Target, a lipocalin-like domain-containing protein from Flavobacteriaceae (possibly one domain of it): MVLNKIYFIIILLFYNYNNFSNCEDFKYGSYSINMENESEIYYQIERTKTSQIETNEYDEKVFYSIKWISDCSFIQKFDKNKMKLTDEMKMINNDGGIVVELLNKEDDNCILYQSYVKNFKELSLRNGMFCKINIKVKNK

Starting design, a 70-residue minibinder: MTKRERKELIDRLFEILAELEFLDGIARKASGDDPNDPAVRTLSAMIRTTKELIFFYLAEGDELGNPFKQ

The site had two parts. The binder's helices, mainly the second, lay against a hydrophobic patch formed by target Met91, Ile92, Val117, Phe120 and Leu123, bordered by acidic Glu88 and Asp95. The binder's C-terminal loop reached target Tyr43 and a strand surface that included Val62 and Phe78.

All structures and binding outcomes here were predicted in silico, and none was measured. Each mutant was made from, and compared with, the best design so far, called the reference.

## Mutant 1: Q70M

The binder's last residue, Gln70, hydrogen-bonded to target Glu88. With methionine there, the design ranked higher and became the reference. Met70 lay against target Glu88, Met89 and Ile92, suggesting that nonpolar contact was worth more here than the hydrogen bond.

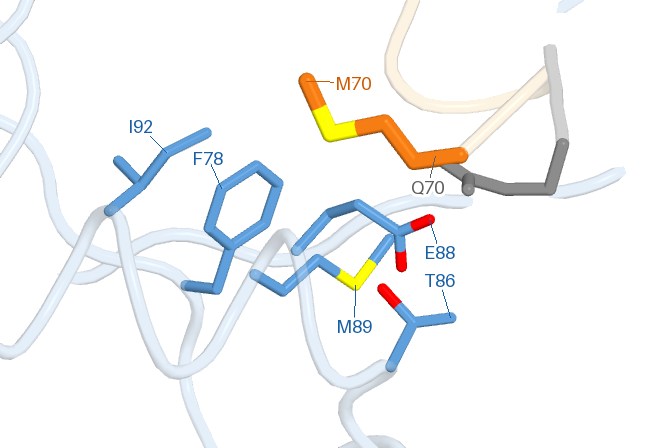
Q70M near target Glu88, Met89 and Ile92, with the old side chain gray, the new one orange and target residues blue. These views use one predicted model apiece and draw its polar contacts as dashes; some don't hold up in repeat predictions, and the text doesn't count them.

## Mutant 2: A30L and M70Q

Binder Ala30, in the first helix, had no lasting target contact, while Met70 touched target Glu88, Met89 and Ile92. The pair ranked far lower and was dropped. The binder could not be placed reliably on the target. Since M70Q merely restored the starting residue, Leu30 may have added to the harm, perhaps by crowding the binder's fold.

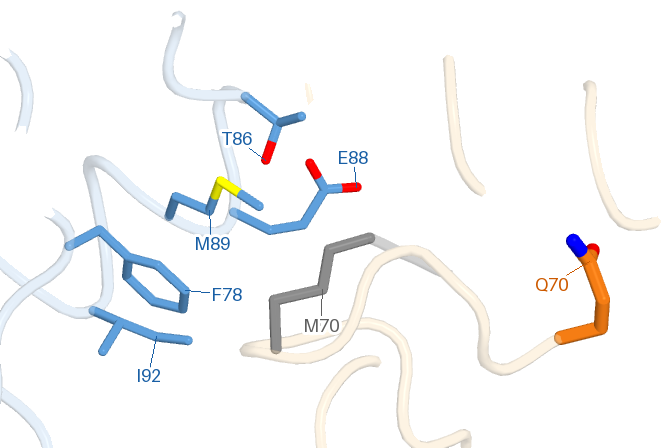
M70Q overlaid on the reference pose, near target Glu88, Met89 and Ile92.

## Mutant 3: K51V and F55W

In the binder's second helix, Lys51 formed a salt bridge with target Asp95 and touched Met91 and Phe120, while Phe55 sat on the hydrophobic patch. Predicted binding was greatly reduced, and the reference stood. Val51 kept the nonpolar contacts, and Trp55 reached target Leu123 and hydrogen-bonded to Asp95. The lost salt bridge, the bulkier ring or both could have been responsible.

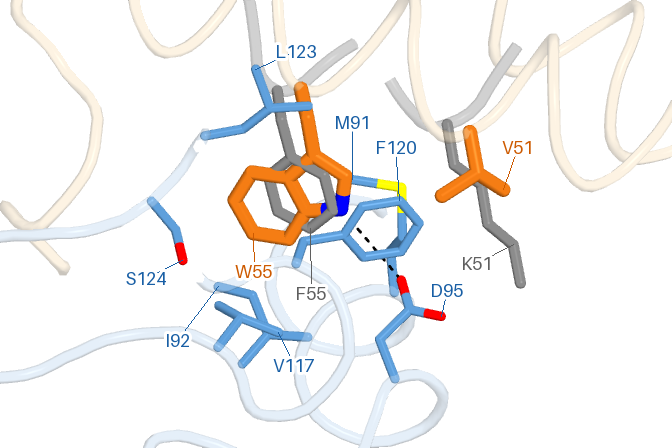
K51V and F55W among target Met91, Asp95, Phe120 and Leu123.

## Mutant 4: L58Q

Leu58, in the binder's second helix, rested against target Glu88. Glutamine was predicted to be highly damaging and was not kept. It hydrogen-bonded to Glu88, but the binder moved and its loop lost contacts with target Tyr43, Val62 and Ser124. A neutral amide apparently could not hold the helix as leucine had.

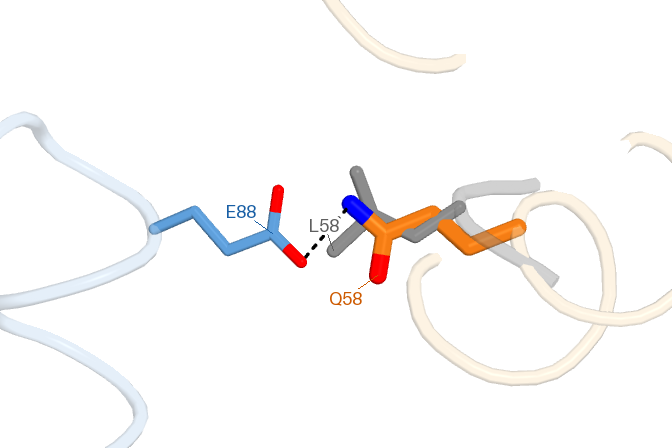
L58Q beside target Glu88.

## Mutant 5: D24Y

Binder Asp24, in the first helix, made no consistent contact with the target. The change was predicted to be about neutral, and the reference was retained. Tyr24 found no stable partner either, probably because the position lay outside the interface.

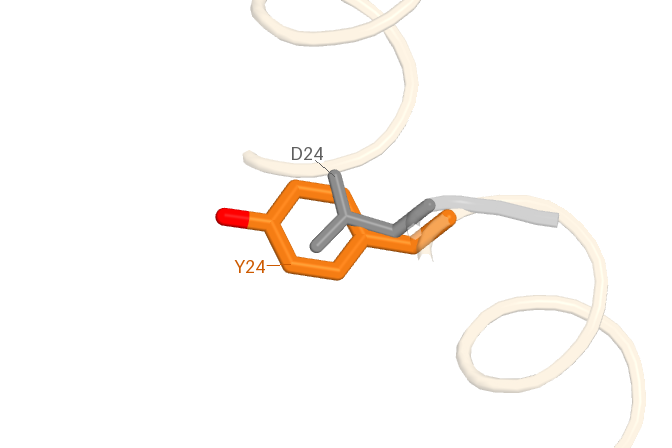
D24Y, with no target residue near enough to draw.

## Mutant 6: N66K

Asn66, in the binder's loop, lay against target Tyr43 and hydrogen-bonded to it. The mutant was a poorer predicted binder and was set aside. Lys66 only grazed target Glu38, Ile41 and Tyr43, and binder Pro67 and Phe68 lost some contacts. The short asparagine may have helped to position its neighbours.

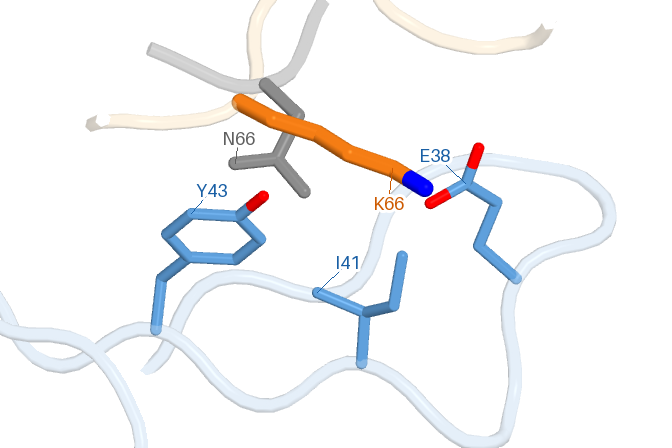
N66K near target Glu38, Ile41 and Tyr43.

## Mutant 7: K51L and F68L

Binder Lys51 paired with target Asp95, while the loop's Phe68 nestled among target Tyr43, Glu54 to Asn56, and Glu60 to Val62. Together the changes ranked far lower, and neither was kept. Leu51 still touched target Met91 and Phe120 but lacked the salt bridge, Leu68 only brushed Tyr43 and Glu54, and the binder shifted. Either loss could have explained the fall.

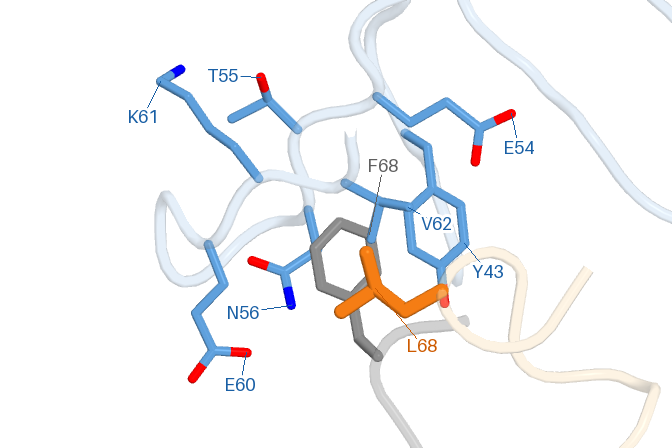
F68L with target Tyr43, Glu54, Asn56 and Val62.

## Mutant 8: A59F

Ala59, in the binder's second helix, made only glancing contact with target Leu123. Predicted binding was reduced, so alanine stayed. Phe59 reached target Val117, Ser124 and Arg126, with a backbone hydrogen bond to the last. However, the binder moved and its Leu64 and Pro67 lost packing, so the added bulk seemed to cost more in the loop than it gained locally.

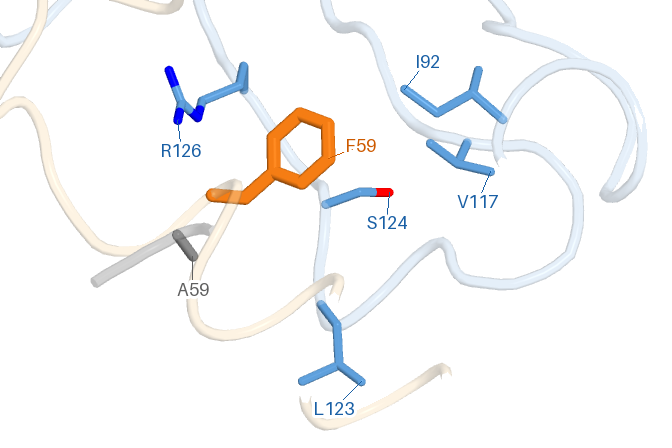
A59F beside target Val117, Ser124 and Arg126.

## Mutant 9: E60A and D62G

Binder Glu60, in the second helix, had no regular target partner, while the loop's Asp62 sat near the like charge of target Glu38. The pair was predicted to be beneficial and entered the reference. Neither new residue engaged the target, and binder Met70 lost touch with target Met89. Relief of charge repulsion was a plausible cause, although this mutant did not separate the changes.

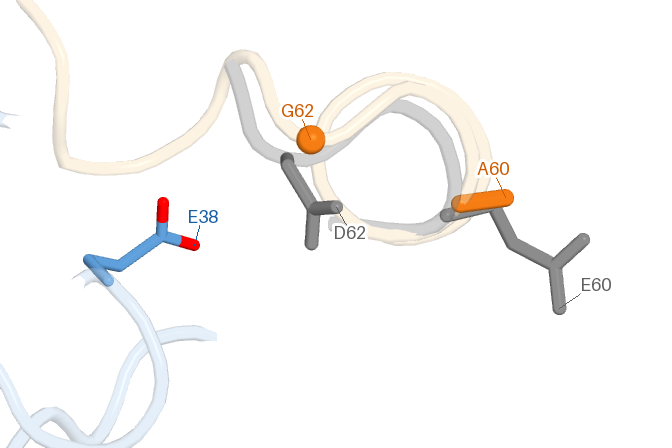
E60A and D62G, with target Glu38.

## Mutant 10: N66F and F68P

Binder Asn66 hydrogen-bonded to target Tyr43, and Phe68 covered that residue and the adjacent strands. This was a much poorer predicted binder and was discarded. No dependable bound arrangement emerged, so contacts could not explain the result, though proline both removed an aromatic ring and may have distorted the loop.

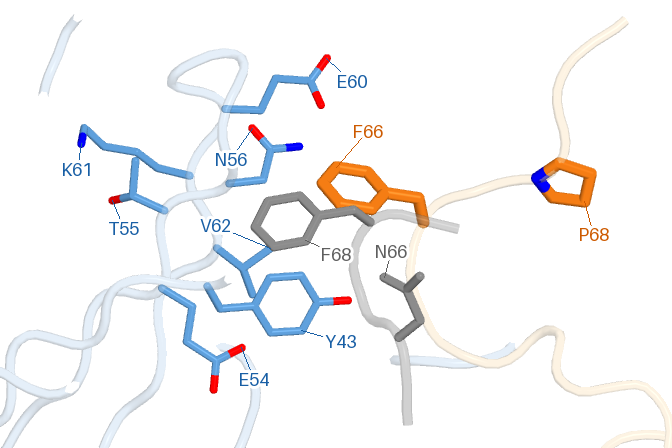
N66F and F68P overlaid on the reference pose, near target Tyr43, Glu54 and Val62.

## Mutant 11: N66G and K69S

In the binder's loop, Asn66 engaged target Tyr43, whereas Lys69 had no persistent contact. The combination was predicted to be strongly deleterious and was not adopted. Both new residues only skimmed the target, and in an altered pose binder Pro67 left target Val62 and Phe78 for Ile33. Glycine may have loosened the loop, but a contribution from Ser69 could not be excluded.

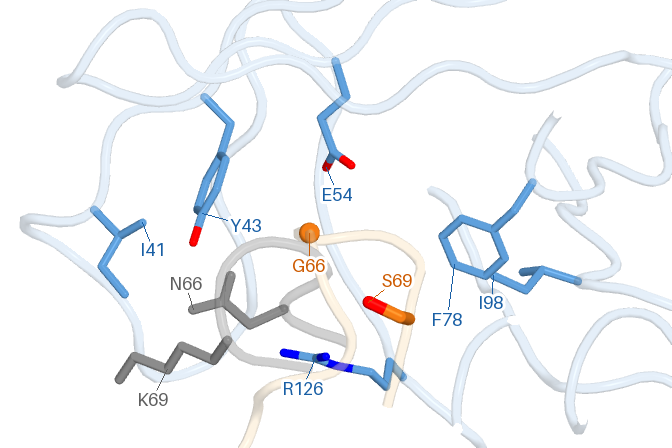
N66G and K69S near target Tyr43, Phe78 and Arg126.

## Mutant 12: F68V

Binder Phe68 spanned target Tyr43 and the strands carrying Glu54 and Val62. With valine, the design ranked far below the reference and was dropped. Val68 merely brushed target Met35, the binder shifted, and its Asn66 and Pro67 lost contacts with target Tyr43 and Val62. This single change suggested that the large ring anchored the loop.

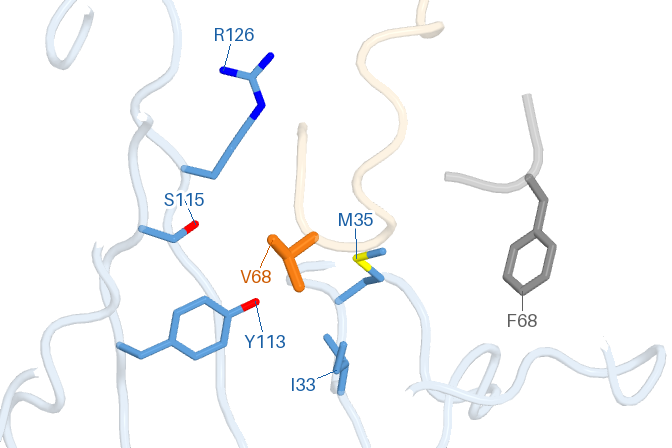
F68V, with the old binder overlaid on the new pose, near target Ile33, Met35 and Arg126.

## Mutant 13: P67A

Pro67, in the binder's loop, rested on target Val62 and Phe78. Alanine sharply reduced predicted binding, so proline remained. Ala67 held no stable contact, and as the binder moved, its Phe68 lost target Tyr43 and Glu54 and met Ile98. Proline probably supplied both packing and a rigid backbone that aimed the neighbouring ring.

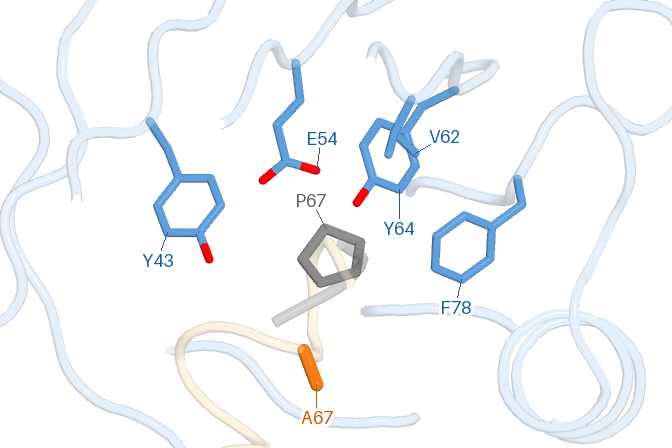
P67A near target Tyr43, Val62 and Phe78.

## Mutant 14: E52I and L64I

Binder Glu52, in the second helix, touched target Phe120 and Leu123. The loop's Leu64 lay on target Ser124 and made a backbone hydrogen bond to Arg126. The mutant ranked lower and was not carried forward. Both isoleucines kept the packing, but that bond disappeared, as did those from binder Arg48 to the target's Asn119 backbone and from binder Asn66 to target Tyr43. Packing gained elsewhere apparently did not compensate.

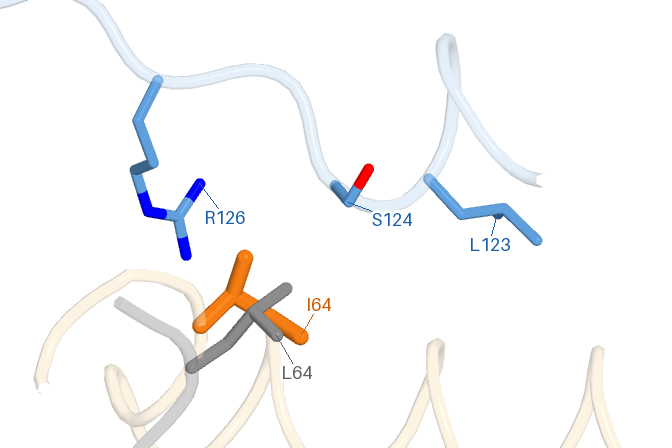
L64I beside target Leu123, Ser124 and Arg126.

## Mutant 15: L58K

Binder Leu58 offered an uncharged side chain to target Glu88. Predicted binding was improved with lysine, making this the new reference. Lys58 kept the contact and added a salt bridge. Among other adjustments, binder Leu17 reached target Met91, and binder Phe55 traded target Ile92 for Leu123 and Ser124. Unlike glutamine, lysine probably combined leucine-like packing along its stem with a complementary charge.

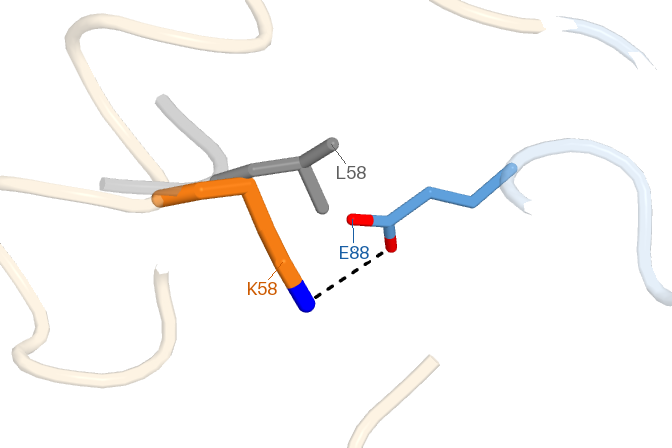
L58K beside target Glu88.

## Mutant 16: F55A

Binder Phe55 now lay among target Met91, Val117, Phe120, Leu123 and Ser124. Trimming it was predicted to be severely damaging, and the reference stood. Ala55 reached only Phe120, and binder Arg48 lost its hydrogen bond to target Asn119. A methyl group was presumably too small to cover the patch.

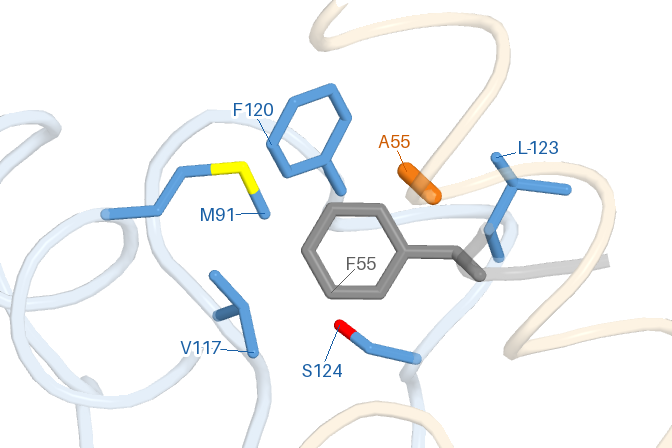
F55A among target Met91, Val117, Phe120 and Leu123.

## Mutant 17: A60E and M70Q

Binder Ala60 had no sustained target contact, while Met70 now touched target Phe78, Glu88, Met89 and Ile92. Restoring both starting residues gave a poorer predicted binder, which was set aside. Binder Glu60 remained unengaged, Gln70 touched only target Glu88, and Lys58 lost its packing on that residue. Reduced nonpolar contact was a likely cause, though neither change was isolated here.

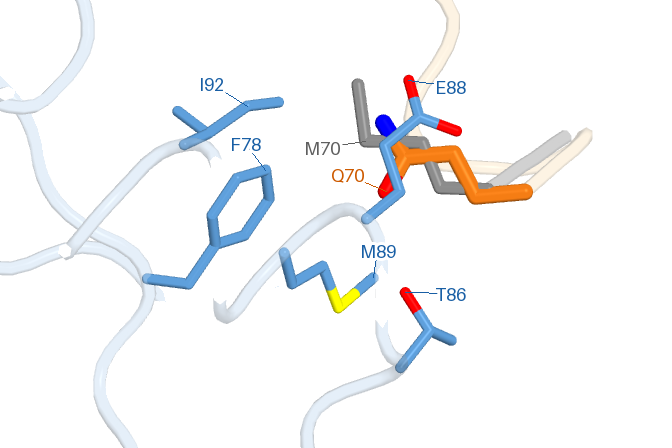
M70Q near target Phe78, Glu88, Met89 and Ile92.

## Mutant 18: M70Q

This time binder Met70, set against target Phe78, Glu88, Met89 and Ile92, was changed alone. The design ranked lower, so methionine stayed. Gln70 rested only on target Thr86. This supported a preference for nonpolar contact here and showed that M70Q could reduce predicted binding without A60E.

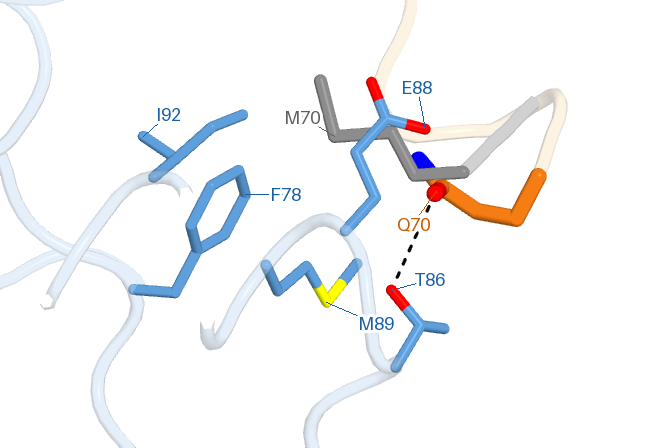
M70Q with target Thr86, Glu88 and Ile92.

## Mutant 19: M70P

Binder Met70 extended from the chain's end to target Phe78, Glu88, Met89 and Ile92. Proline was predicted to be highly deleterious and was not kept. Pro70 had no lasting target contact, although binder Pro67 regained target Phe78. The short, constrained residue probably could not reach a surface that even glutamine had touched.

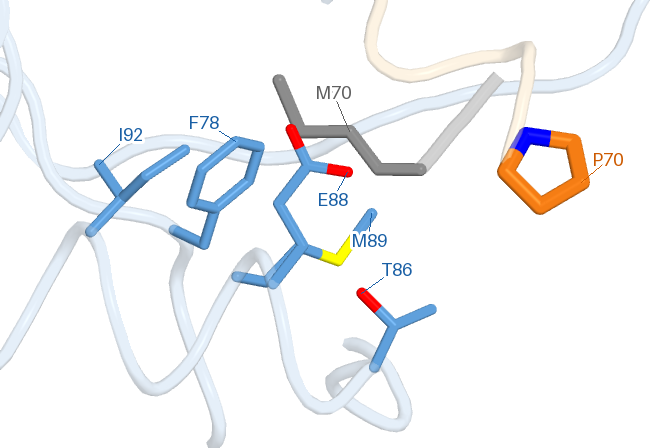
M70P near target Phe78, Glu88, Met89 and Ile92.

## The final design and the target's preferences

The best design was mutant 15, which carried L58K, E60A, D62G and Q70M. It ranked far higher than the start, and its interface was predicted with confidence.

Final sequence: MTKRERKELIDRLFEILAELEFLDGIARKASGDDPNDPAVRTLSAMIRTTKELIFFYKAAGGELGNPFKM

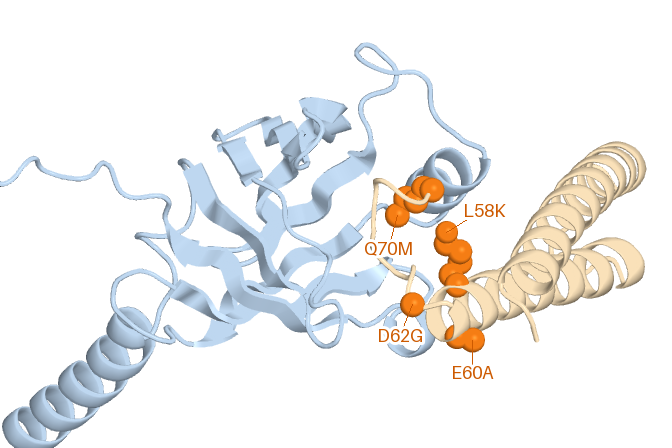
The final complex, with the target pale blue, the binder pale orange and side chains that differ from the start as orange spheres.

On the binder's second helix, the predictions favored phenylalanine at 55 over the target's hydrophobic patch, flanked by lysines at 58 and 51 paired with target Glu88 and Asp95. The case for Lys51 was less direct, since it was only changed alongside other residues. Binder Phe14, Leu17, Arg48, Glu52, Ile54 and Leu64 completed the interface but were not tested individually.

In the binder's loop, the predictions favored rigid proline at 67, aromatic phenylalanine at 68 against target Tyr43 and the strands, and long, nonpolar methionine at 70. Asparagine was preferred at 66, although it was not among the final contacts, and removing the acids at 60 and 62 helped as a pair. They argued against smaller side chains at 55, 67 or 68, glutamine at 58 or 70, proline at 70, and bulk at 59. New local contacts did not improve predicted binding when they came with a shift that unseated this loop.